Q: Which surface of the target does this antibody Fv cover? The target is a bacterial lipoyl-binding domain-containing protein.

Its sequence: MPIVAETAGTLWKIIAAPGAAQARDATLVIIESMKMEIPVEAPADGYVVEYRVTEGELVEEGQVLALYIPAD

The starting Fv: VH: EVKLVESGGGLVKPGGSLKLSCAASGFTFSTSQMSWIRQTPEKRLEWVATITGSGTFTYYPDSVKGRFTISKDNARNTLYLQMSSLRSGDTALYYCTRGSNGYYAMAVWGQGTTVTVSS VL: DVLMTQTPLSLPVSLGDQASISCRSSQSLVYSGGNNMLEWYLQKPGQSPKLLIYKASNRFSGVPDRFSGSGSGTDFTLKISRVEAEDLGVYYCFQFAESPDTFGSGTKLEIK

Predicted starting complex, target first:
């Protein structure tokens, strides 16, 4: 399932390594926007398959950041 | 209880320098967006600087850019404003403010510290 | 820079009156996601400013329900349904949709 940016900003940090198990609400990446550091969180237990963005990239609202596989 | 206490204000001549401090308590400082807001003698409010929770990103209006530096020490729960090349137009009451993670609203303000730039 | 124009600059009232304060911006304050990046602050005499309203219409925690914010884009209003003595002071609008962040010049709410 796609993980999308809810706001425009700069992709500051990638936190979750691809393939690593993530709990629901775990921080996957952090976007700098509106003078804030905004976490993008896992929607369910699962893991990131791949990132479609790199650190430092400008992202737009609705842009796909990663592909995510929910557990079971 | 959430508390912000500014210090370091004083009288300084034009061209001088001054460093303001803001001691913070009662909240998670390392994730808090912080700002300096000043109030002029005419009671106008002016945004001066903002820093993100980690301290990585800083923001300034052109009027102070290159002269003022906002920084924070997350280990000491202290926000700073280093001011240099001061002008009479910088005379104001300087407030330390806290925004919220997920909000940018300044929910907490200190009592302020006065900076007077005069010959 | 976004200019924030407040009217009136002074608003004399009697206790119990409804009060209405206007804030107009020189450009839209809508940010991505459709939210208006406008806040209202009250500075009571001898005190620091306090947040009343965020995102144009949301009351901050502890703010009485007689305060309401409305508006979108460039025109915003703060209403006080029945003014109490504790409401007296200077009201400021504040925008952060565009840097530099800017305040309005203030509206003084005072007793007739």
């Amino acid at each position: 399932m796609p993980i999308v940016a809810e706001t425009a900003g700069t992709l500051w940090k990638i936190i979750a390594a691809p393939g690593a198990a993530q709990a629901r609400d775990a921080t996957l990446v952090i976007i700098e926007s509106m003078k804030m550091e905004i976490p993008v969180e896992a929607p369910a237990d699962g893991y990131v398959v791949e990132y479609r963005v790199t650190e430092g990239e400008l992202v737009e609202e609705g842009q796909v950041l990663a592909l995510y596989i929910p557990a079971d | 209880e959430v508390k912000l206490v500014e210090s370091g204000g004083g009288l300084v001549k034009p061209g001088g320098s001054l460093k303001l401090s803001c001691a913070a308590s009662g909240f998670t400082f390392s994730t808090s967006q912080m700002s300096w807001i000043r109030q002029t003698p005419e009671k106008r409010l002016e945004w001066v600087a903002t820093i993100t929770g980690s301290g990585t990103f800083t923001y300034y209006p052109d009027s102070v850019k290159g002269r003022f530096t906002i920084s924070k020490d997350n280990a000491r729960n202290t926000l700073y404003l280093q001011m240099s090349s001061l002008r009479s137009g910088d005379t104001a009451l300087y407030y330390c403010t806290r925004g919220s993670n997920g909000y940018y609203a300044m929910a907490v303000w200190g009592q302020g510290t006065t900076v007077t730039v005069s010959s | 820079d976004v200019l924030m124009t407040q009217t009136p600059l002074s608003l004399p009232v009697s206790l119990g009156d409804q009060a209405s304060i206007s804030c107009r911006s020189s450009q839209s304050l809508v940010y991505s996601g459709g939210n208006n990046m406008l806040e209202w602050y009250l500075q009571k005499p001898g005190q620091s400013p306090k947040l009343l309203i965020y995102k144009a219409s949301n009351r901050f925690s502890g703010v009485p329900d007689r305060f309401s914010g409305s508006g979108s884009g460039t025109d915003f209003t703060l209403k006080i349904s029945r003014v109490e003595a504790e409401d007296l002071g200077v009201y400021y609008c504040f925008q952060f949709a565009e840097s530099p962040d800017t305040f309005g010049s203030g509206t003084k709410l005072e007793i007739k």

A: It covers the loop carrying Met34 and Lys35, the neighbouring strand residues Glu32, Met36 and Glu37, and nearby Trp12, Thr7 and Glu61. Numbering is sequential along each chain, not an antibody scheme. Binder residues are marked VH or VL, and unmarked ones are the target's. All structures and outcomes here are computed, not measured, so real binding may differ.

Q: The first mutant has asparagine in place of VH Gln33, lysine in place of VH Gly102 and phenylalanine in place of VL Tyr31. What happens?

A: Predicted binding is stronger, and this becomes the current lead. VH Asn33 trades a hydrogen bond with the Lys35 backbone for packing against Met36. VH Lys102 reaches Glu41 in a salt bridge, where glycine only grazed Met36, and VL Phe31 keeps the contact with Met34. VH Asn101 also meets Pro39, and VL Phe96 meets Met34. The charge pair and added packing plausibly help, but no single edit can be credited.

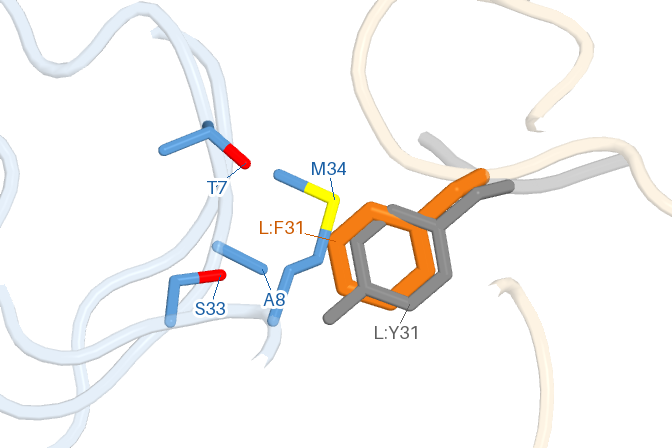
Phenylalanine in place of VL Tyr31 near Thr7, Ala8 and Met34, with the old side chain gray, the new one orange and target residues blue. Throughout, dashed lines are the polar contacts of just the one model drawn; the discussion ignores those that don't recur across predictions.

Q: What about lysine in place of VH Gly99 and aspartate in place of VH Ser100?

A: The pair is predicted to boost binding, and both edits carry forward. In CDR-H3, VH Lys99 lies against Met36, which glycine did not steadily reach; lysine's long hydrocarbon stem probably suits the methionine. VH Asp100, like serine, only brushes Met36. VH Asn33 gains a hydrogen bond to the Glu37 backbone and VH Tyr104 gains contact with Ile38, while VL Ser32 loses its bond to the Ala8 backbone.

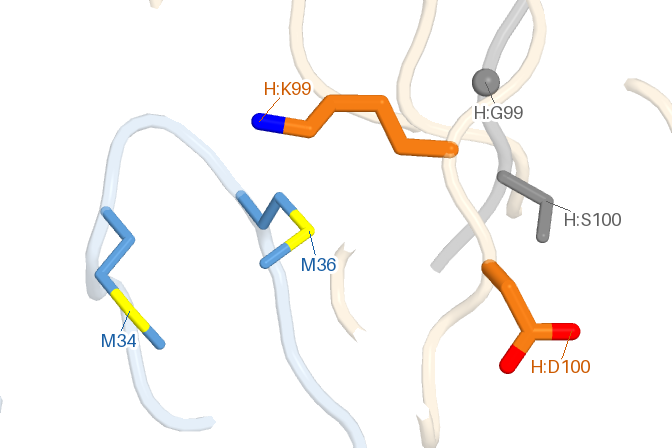
Lysine in place of VH Gly99 and aspartate in place of VH Ser100, with Met34 and Met36.

Q: And isoleucine in place of VH Tyr103?

A: The predicted effect is positive, so this mutant is now the current lead. Neither side chain steadily touches the target, so direct contacts do not explain it. The salt bridge from neighbouring VH Lys102 to Glu41 reappears, perhaps because the loop sits differently.

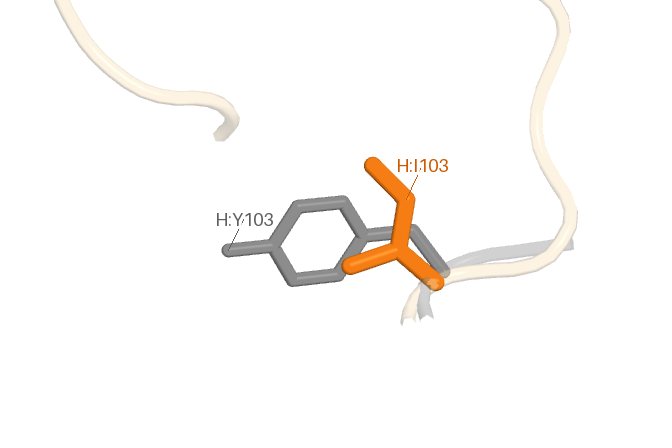
Isoleucine in place of VH Tyr103, with no target residue close enough to be drawn.

Q: How does histidine in place of VH Tyr104 fare?

A: Predicted binding is weaker than for the current lead, and the edit is dropped. Both rings rest on Met34, Met36 and Ile38. The smaller, more polar histidine may cover this hydrophobic patch less well.

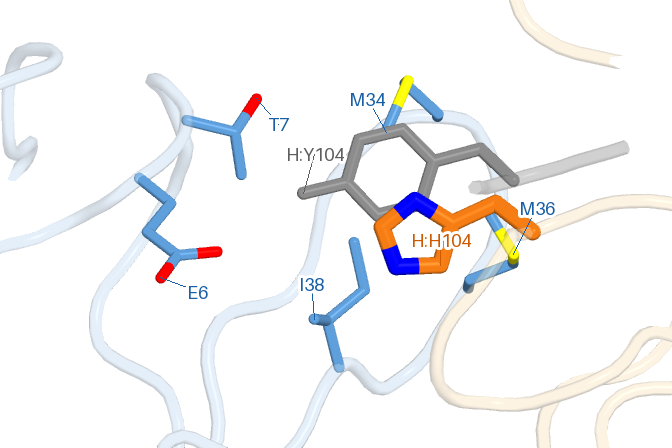
Histidine in place of VH Tyr104, near Met34, Met36 and Ile38.

Q: Next come phenylalanine in place of VH Tyr59, serine in place of VH Lys99 and alanine in place of VL Ser99.

A: Together they are predicted to diminish binding sharply, and none is kept. VH Phe59 still leans on Lys35 but lacks the hydroxyl that bonded to Glu32. VH Ser99 hardly reaches Met36, and VL Ala99 cannot make serine's hydrogen bond to Lys35. Each edit removes an interaction, so their shares are unclear.

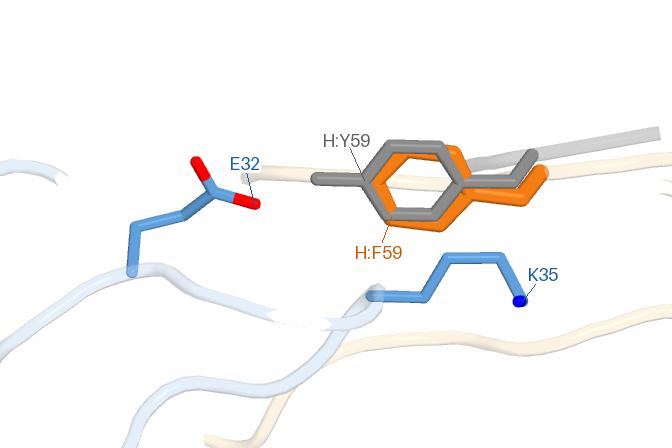
Phenylalanine in place of VH Tyr59, with Glu32 and Lys35.

Q: What of glutamate in place of VH Thr50, serine in place of VH Thr52 and lysine in place of VL Asp101?

A: They are predicted to destabilize the complex greatly, so the current lead stays. No reliable binding arrangement emerges. Previously, VH Thr50 touched Lys35, VH Thr52 touched Met36 and bonded to Glu37, and VL Asp101 formed a salt bridge with Lys35. Putting a positive charge opposite that lysine is a likely culprit, though it is not tested alone.

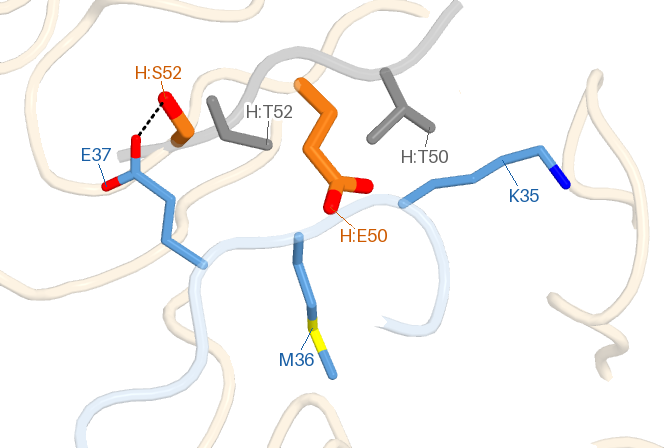
Serine in place of VH Thr52 and glutamate in place of VH Thr50, with Lys35, Met36 and Glu37.

Q: What does glycine in place of VH Tyr104 do?

A: Predicted binding is much weaker, and tyrosine stays. Its packing over Met34, Met36 and Ile38 shrinks to a glancing touch on Met36. VL Ser99 loses its bond to Lys35, although VL Ser32 regains one to the Ala8 backbone. As with histidine, poorer cover of the hydrophobic patch seems costly.

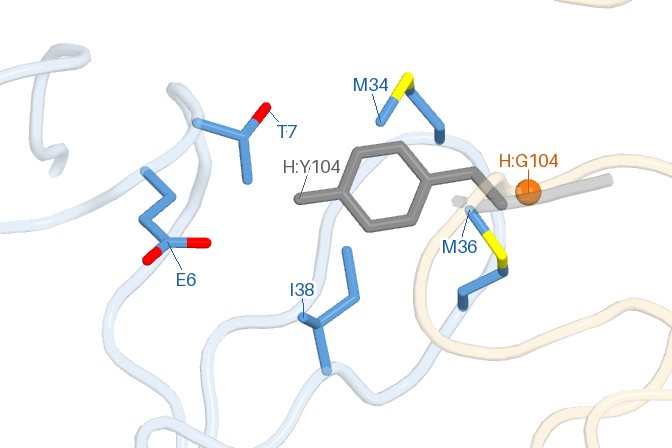
Glycine in place of VH Tyr104, near Met34, Met36 and Ile38.

Q: And glycine in place of VH Asn33?

A: The predicted effect is negative, and the edit is set aside. This CDR-H1 asparagine nestles against Met36 and Glu37 and bonds to the Glu37 backbone, whereas glycine makes no lasting contact. New contacts from VH Phe57 to Glu37 and from VH Lys99 to the Met34 backbone apparently do not compensate.

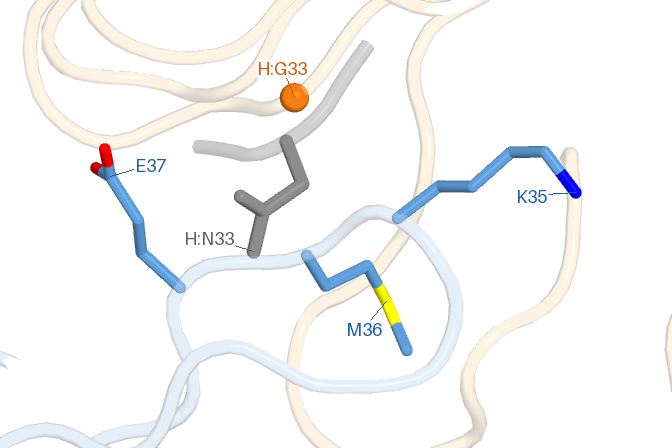
Glycine in place of VH Asn33, with Lys35, Met36 and Glu37.

Q: Suppose there is methionine in place of VH Asn33 and glycine in place of VH Lys99.

A: That is predicted to diminish binding greatly, leaving the current lead unchanged. VH Met33 touches Met36 but loses the Glu37 backbone bond, and VH Gly99 loses hold of Met36. VH Asn101 shifts from Pro39 to the Glu37 backbone, VL Ser32 picks up Thr7 and Ala8, and VL Ser99 releases Lys35. Either edit could be responsible.

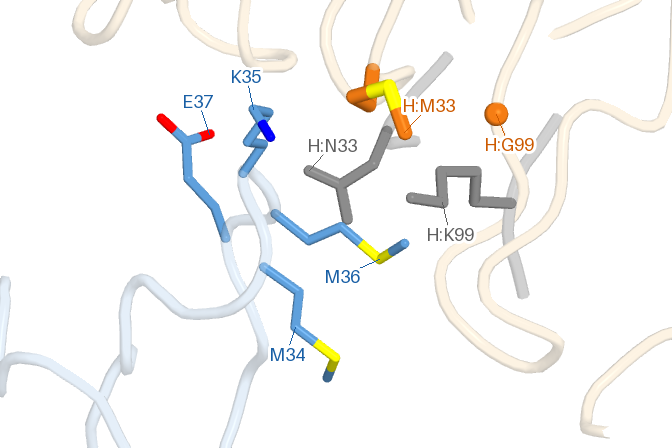
Methionine in place of VH Asn33 and glycine in place of VH Lys99, with Met34, Lys35, Met36 and Glu37.

Q: What about asparagine in place of VH Lys99?

A: Binding is predicted to be weaker, so lysine remains. Asparagine still meets Met36, and the contacts alone do not explain the drop. Lysine's length, or its positive charge near an acidic target, may matter.

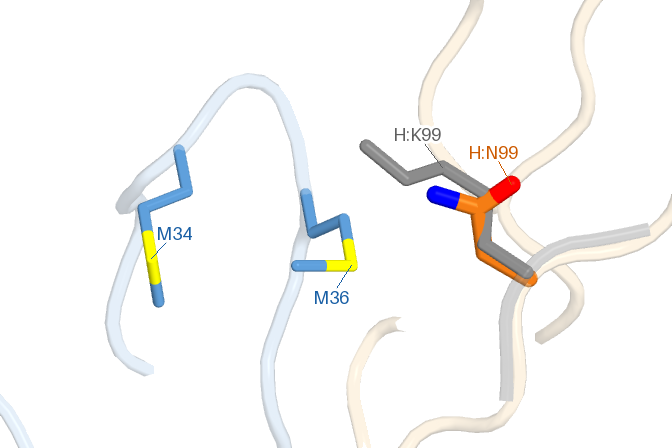
Asparagine in place of VH Lys99, with Met34 and Met36.

Q: How about isoleucine in place of VH Asn33 with glycine in place of VL Ala56?

A: The predicted effect is strongly negative, and neither is adopted. The Fv finds no dependable placement on the target. Branched, nonpolar isoleucine cannot make asparagine's side-chain bond to the Glu37 backbone. VL Ala56 had no steady target contact, though glycine there could loosen CDR-L2.

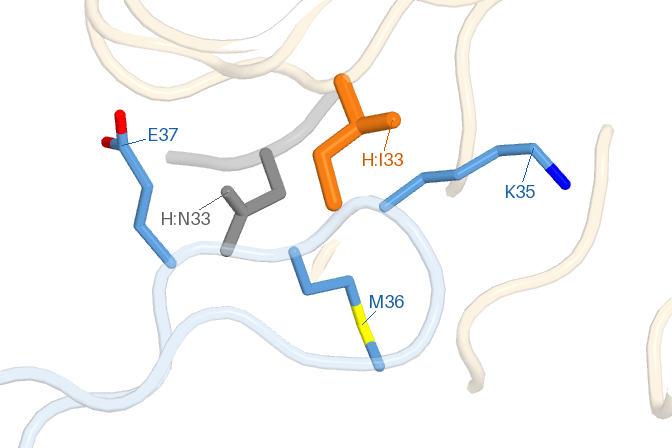
Isoleucine in place of VH Asn33, with Lys35, Met36 and Glu37.

Q: Now take serine in place of VH Asn33, alanine in place of VH Thr56 and phenylalanine in place of VH Tyr104.

A: This mutant is predicted to destabilize the complex and is dropped. VH Ser33 keeps Met36 but bonds to the backbone of Lys35 instead of Glu37. VH Ala56 still touches Trp12, and VH Phe104 still covers Met34, Met36 and Ile38. VH Lys99 gains a bond to the Met34 backbone, while VH Asn101 leaves Pro39. The shifted bond at VH position 33 may contribute, but so may the lost hydroxyls.

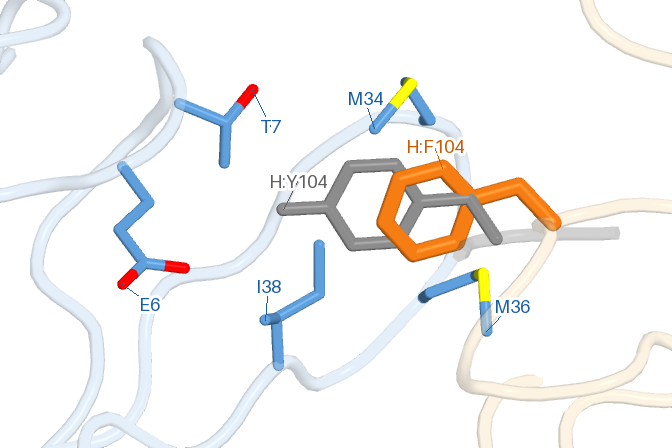
Phenylalanine in place of VH Tyr104, near Met34, Met36 and Ile38.

Q: What follows from lysine in place of VH Thr52?

A: Predicted binding is far weaker, with no trustworthy arrangement of the complex, so threonine stays. In CDR-H2 it fits against Met36 and Glu37 and bonds to the glutamate. Lysine could in principle pair with Glu37, but it is probably too long for this spot and may be repelled by Lys35.

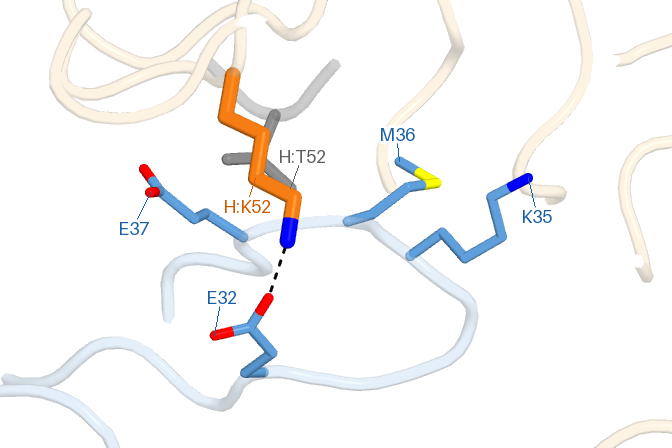
Lysine in place of VH Thr52, with Glu32, Lys35, Met36 and Glu37.

Q: And tyrosine in place of VH Phe57 with glycine in place of VH Lys99?

A: The combination is predicted to diminish binding markedly and is discarded. VH Tyr57 keeps its packing on Trp12 and Glu32 and adds a hydrogen bond to Trp12, while VL Gly33 bonds to Glu61. VH Gly99 again loses Met36, and VH Asn101 again moves from Pro39 to the Glu37 backbone. Losing the lysine is the likelier cause, given the asparagine result at VH position 99.

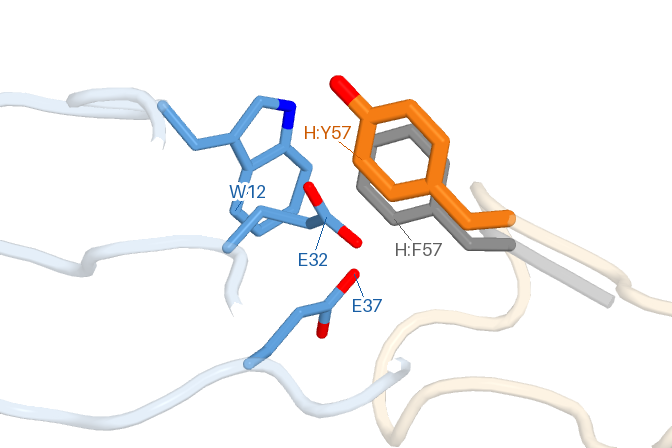
Tyrosine in place of VH Phe57, with Trp12, Glu32 and Glu37.

Q: What about glutamate in place of VH Asp100, arginine in place of VH Asn101 and leucine in place of VH Tyr104?

A: Their predicted effect is large and negative, so the current lead stands. VH Glu100 makes no steady contact, VH Arg101 adds Met36 to Pro39, and VH Leu104 keeps the methionines but misses Ile38. VH Lys102 loses Glu41, VL Phe96 loses Met34, and VH Asn33 switches its backbone bond from Glu37 to Lys35. Despite some new contacts, the altered CDR-H3 seems to unsettle the wider fit.

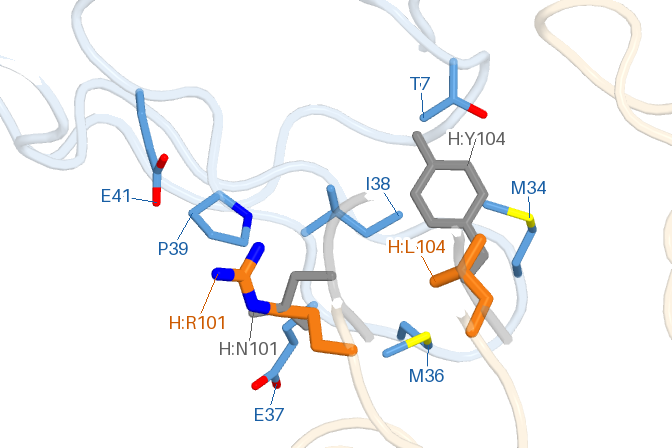
Leucine in place of VH Tyr104 and arginine in place of VH Asn101, near Met34, Met36, Ile38 and Pro39.

Q: How do tyrosine in place of VH Asn33 and phenylalanine in place of VH Thr56 fare?

A: They are predicted to destabilize the complex severely, and both are left out. No convincing placement is found. The rings replace small residues that lay against Met36, Glu37 and Trp12, so crowding at either position is plausible.

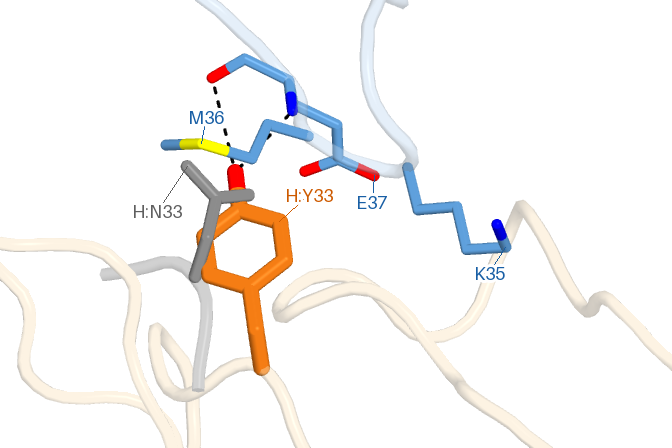
Tyrosine in place of VH Asn33, with Lys35, Met36 and Glu37.

Q: And aspartate in place of VH Thr50?

A: Predicted binding is about the same, and the current lead is retained. Aspartate touches Lys35 as threonine did, but forms no salt bridge, and VL Ser99 loses its bond to that lysine. With VL Asp101 already paired to Lys35, another acid may add little.

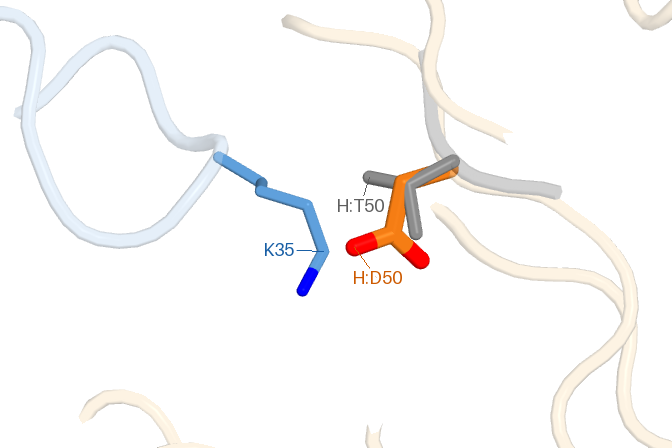
Aspartate in place of VH Thr50, with Lys35.

Q: Which design comes out best overall?

A: The third mutant, which carries VH Asn33, VH Lys99, VH Asp100, VH Lys102, VH Ile103 and VL Phe31. Its predicted binding is much stronger than at the start, and its interface is modelled with confidence.

Its sequence: VH: EVKLVESGGGLVKPGGSLKLSCAASGFTFSTSNMSWIRQTPEKRLEWVATITGSGTFTYYPDSVKGRFTISKDNARNTLYLQMSSLRSGDTALYYCTRKDNKIYAMAVWGQGTTVTVSS VL: DVLMTQTPLSLPVSLGDQASISCRSSQSLVFSGGNNMLEWYLQKPGQSPKLLIYKASNRFSGVPDRFSGSGSGTDFTLKISRVEAEDLGVYYCFQFAESPDTFGSGTKLEIK

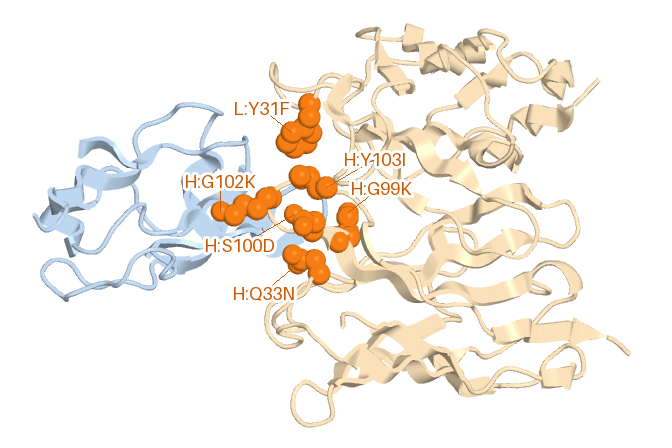
The whole final complex, with the target pale blue, the binder pale orange and side chains that differ from the start as orange spheres.

Q: So what does this target want from a binder?

A: The predictions favor enclosing Lys35 with VH Trp47, VH Thr50 and VH Tyr59, with an acid at VL Asp101 and a hydroxyl at VL Ser99. They favor hydrophobic cover for Met34, Met36 and Ile38, from the large ring of VH Tyr104, helped by VL Phe31, VL Met37, VL Phe96 and the stem of VH Lys99. Along Glu37 they favor compact hydrogen-bonding residues: VH Asn33, VH Thr52 and VH Ser54. At the edges, VH Phe57 covers Trp12, VH Tyr59 bonds to Glu32 and VH Lys102 pairs with Glu41.

They disfavor shrinking VH Tyr104 or VH Lys99, removing the side chain of VH Asn33, and putting lysine at VH position 52. Bulky or nonpolar residues at VH position 33 and a positive charge facing Lys35 also look unfavorable, though that evidence comes only from combined edits.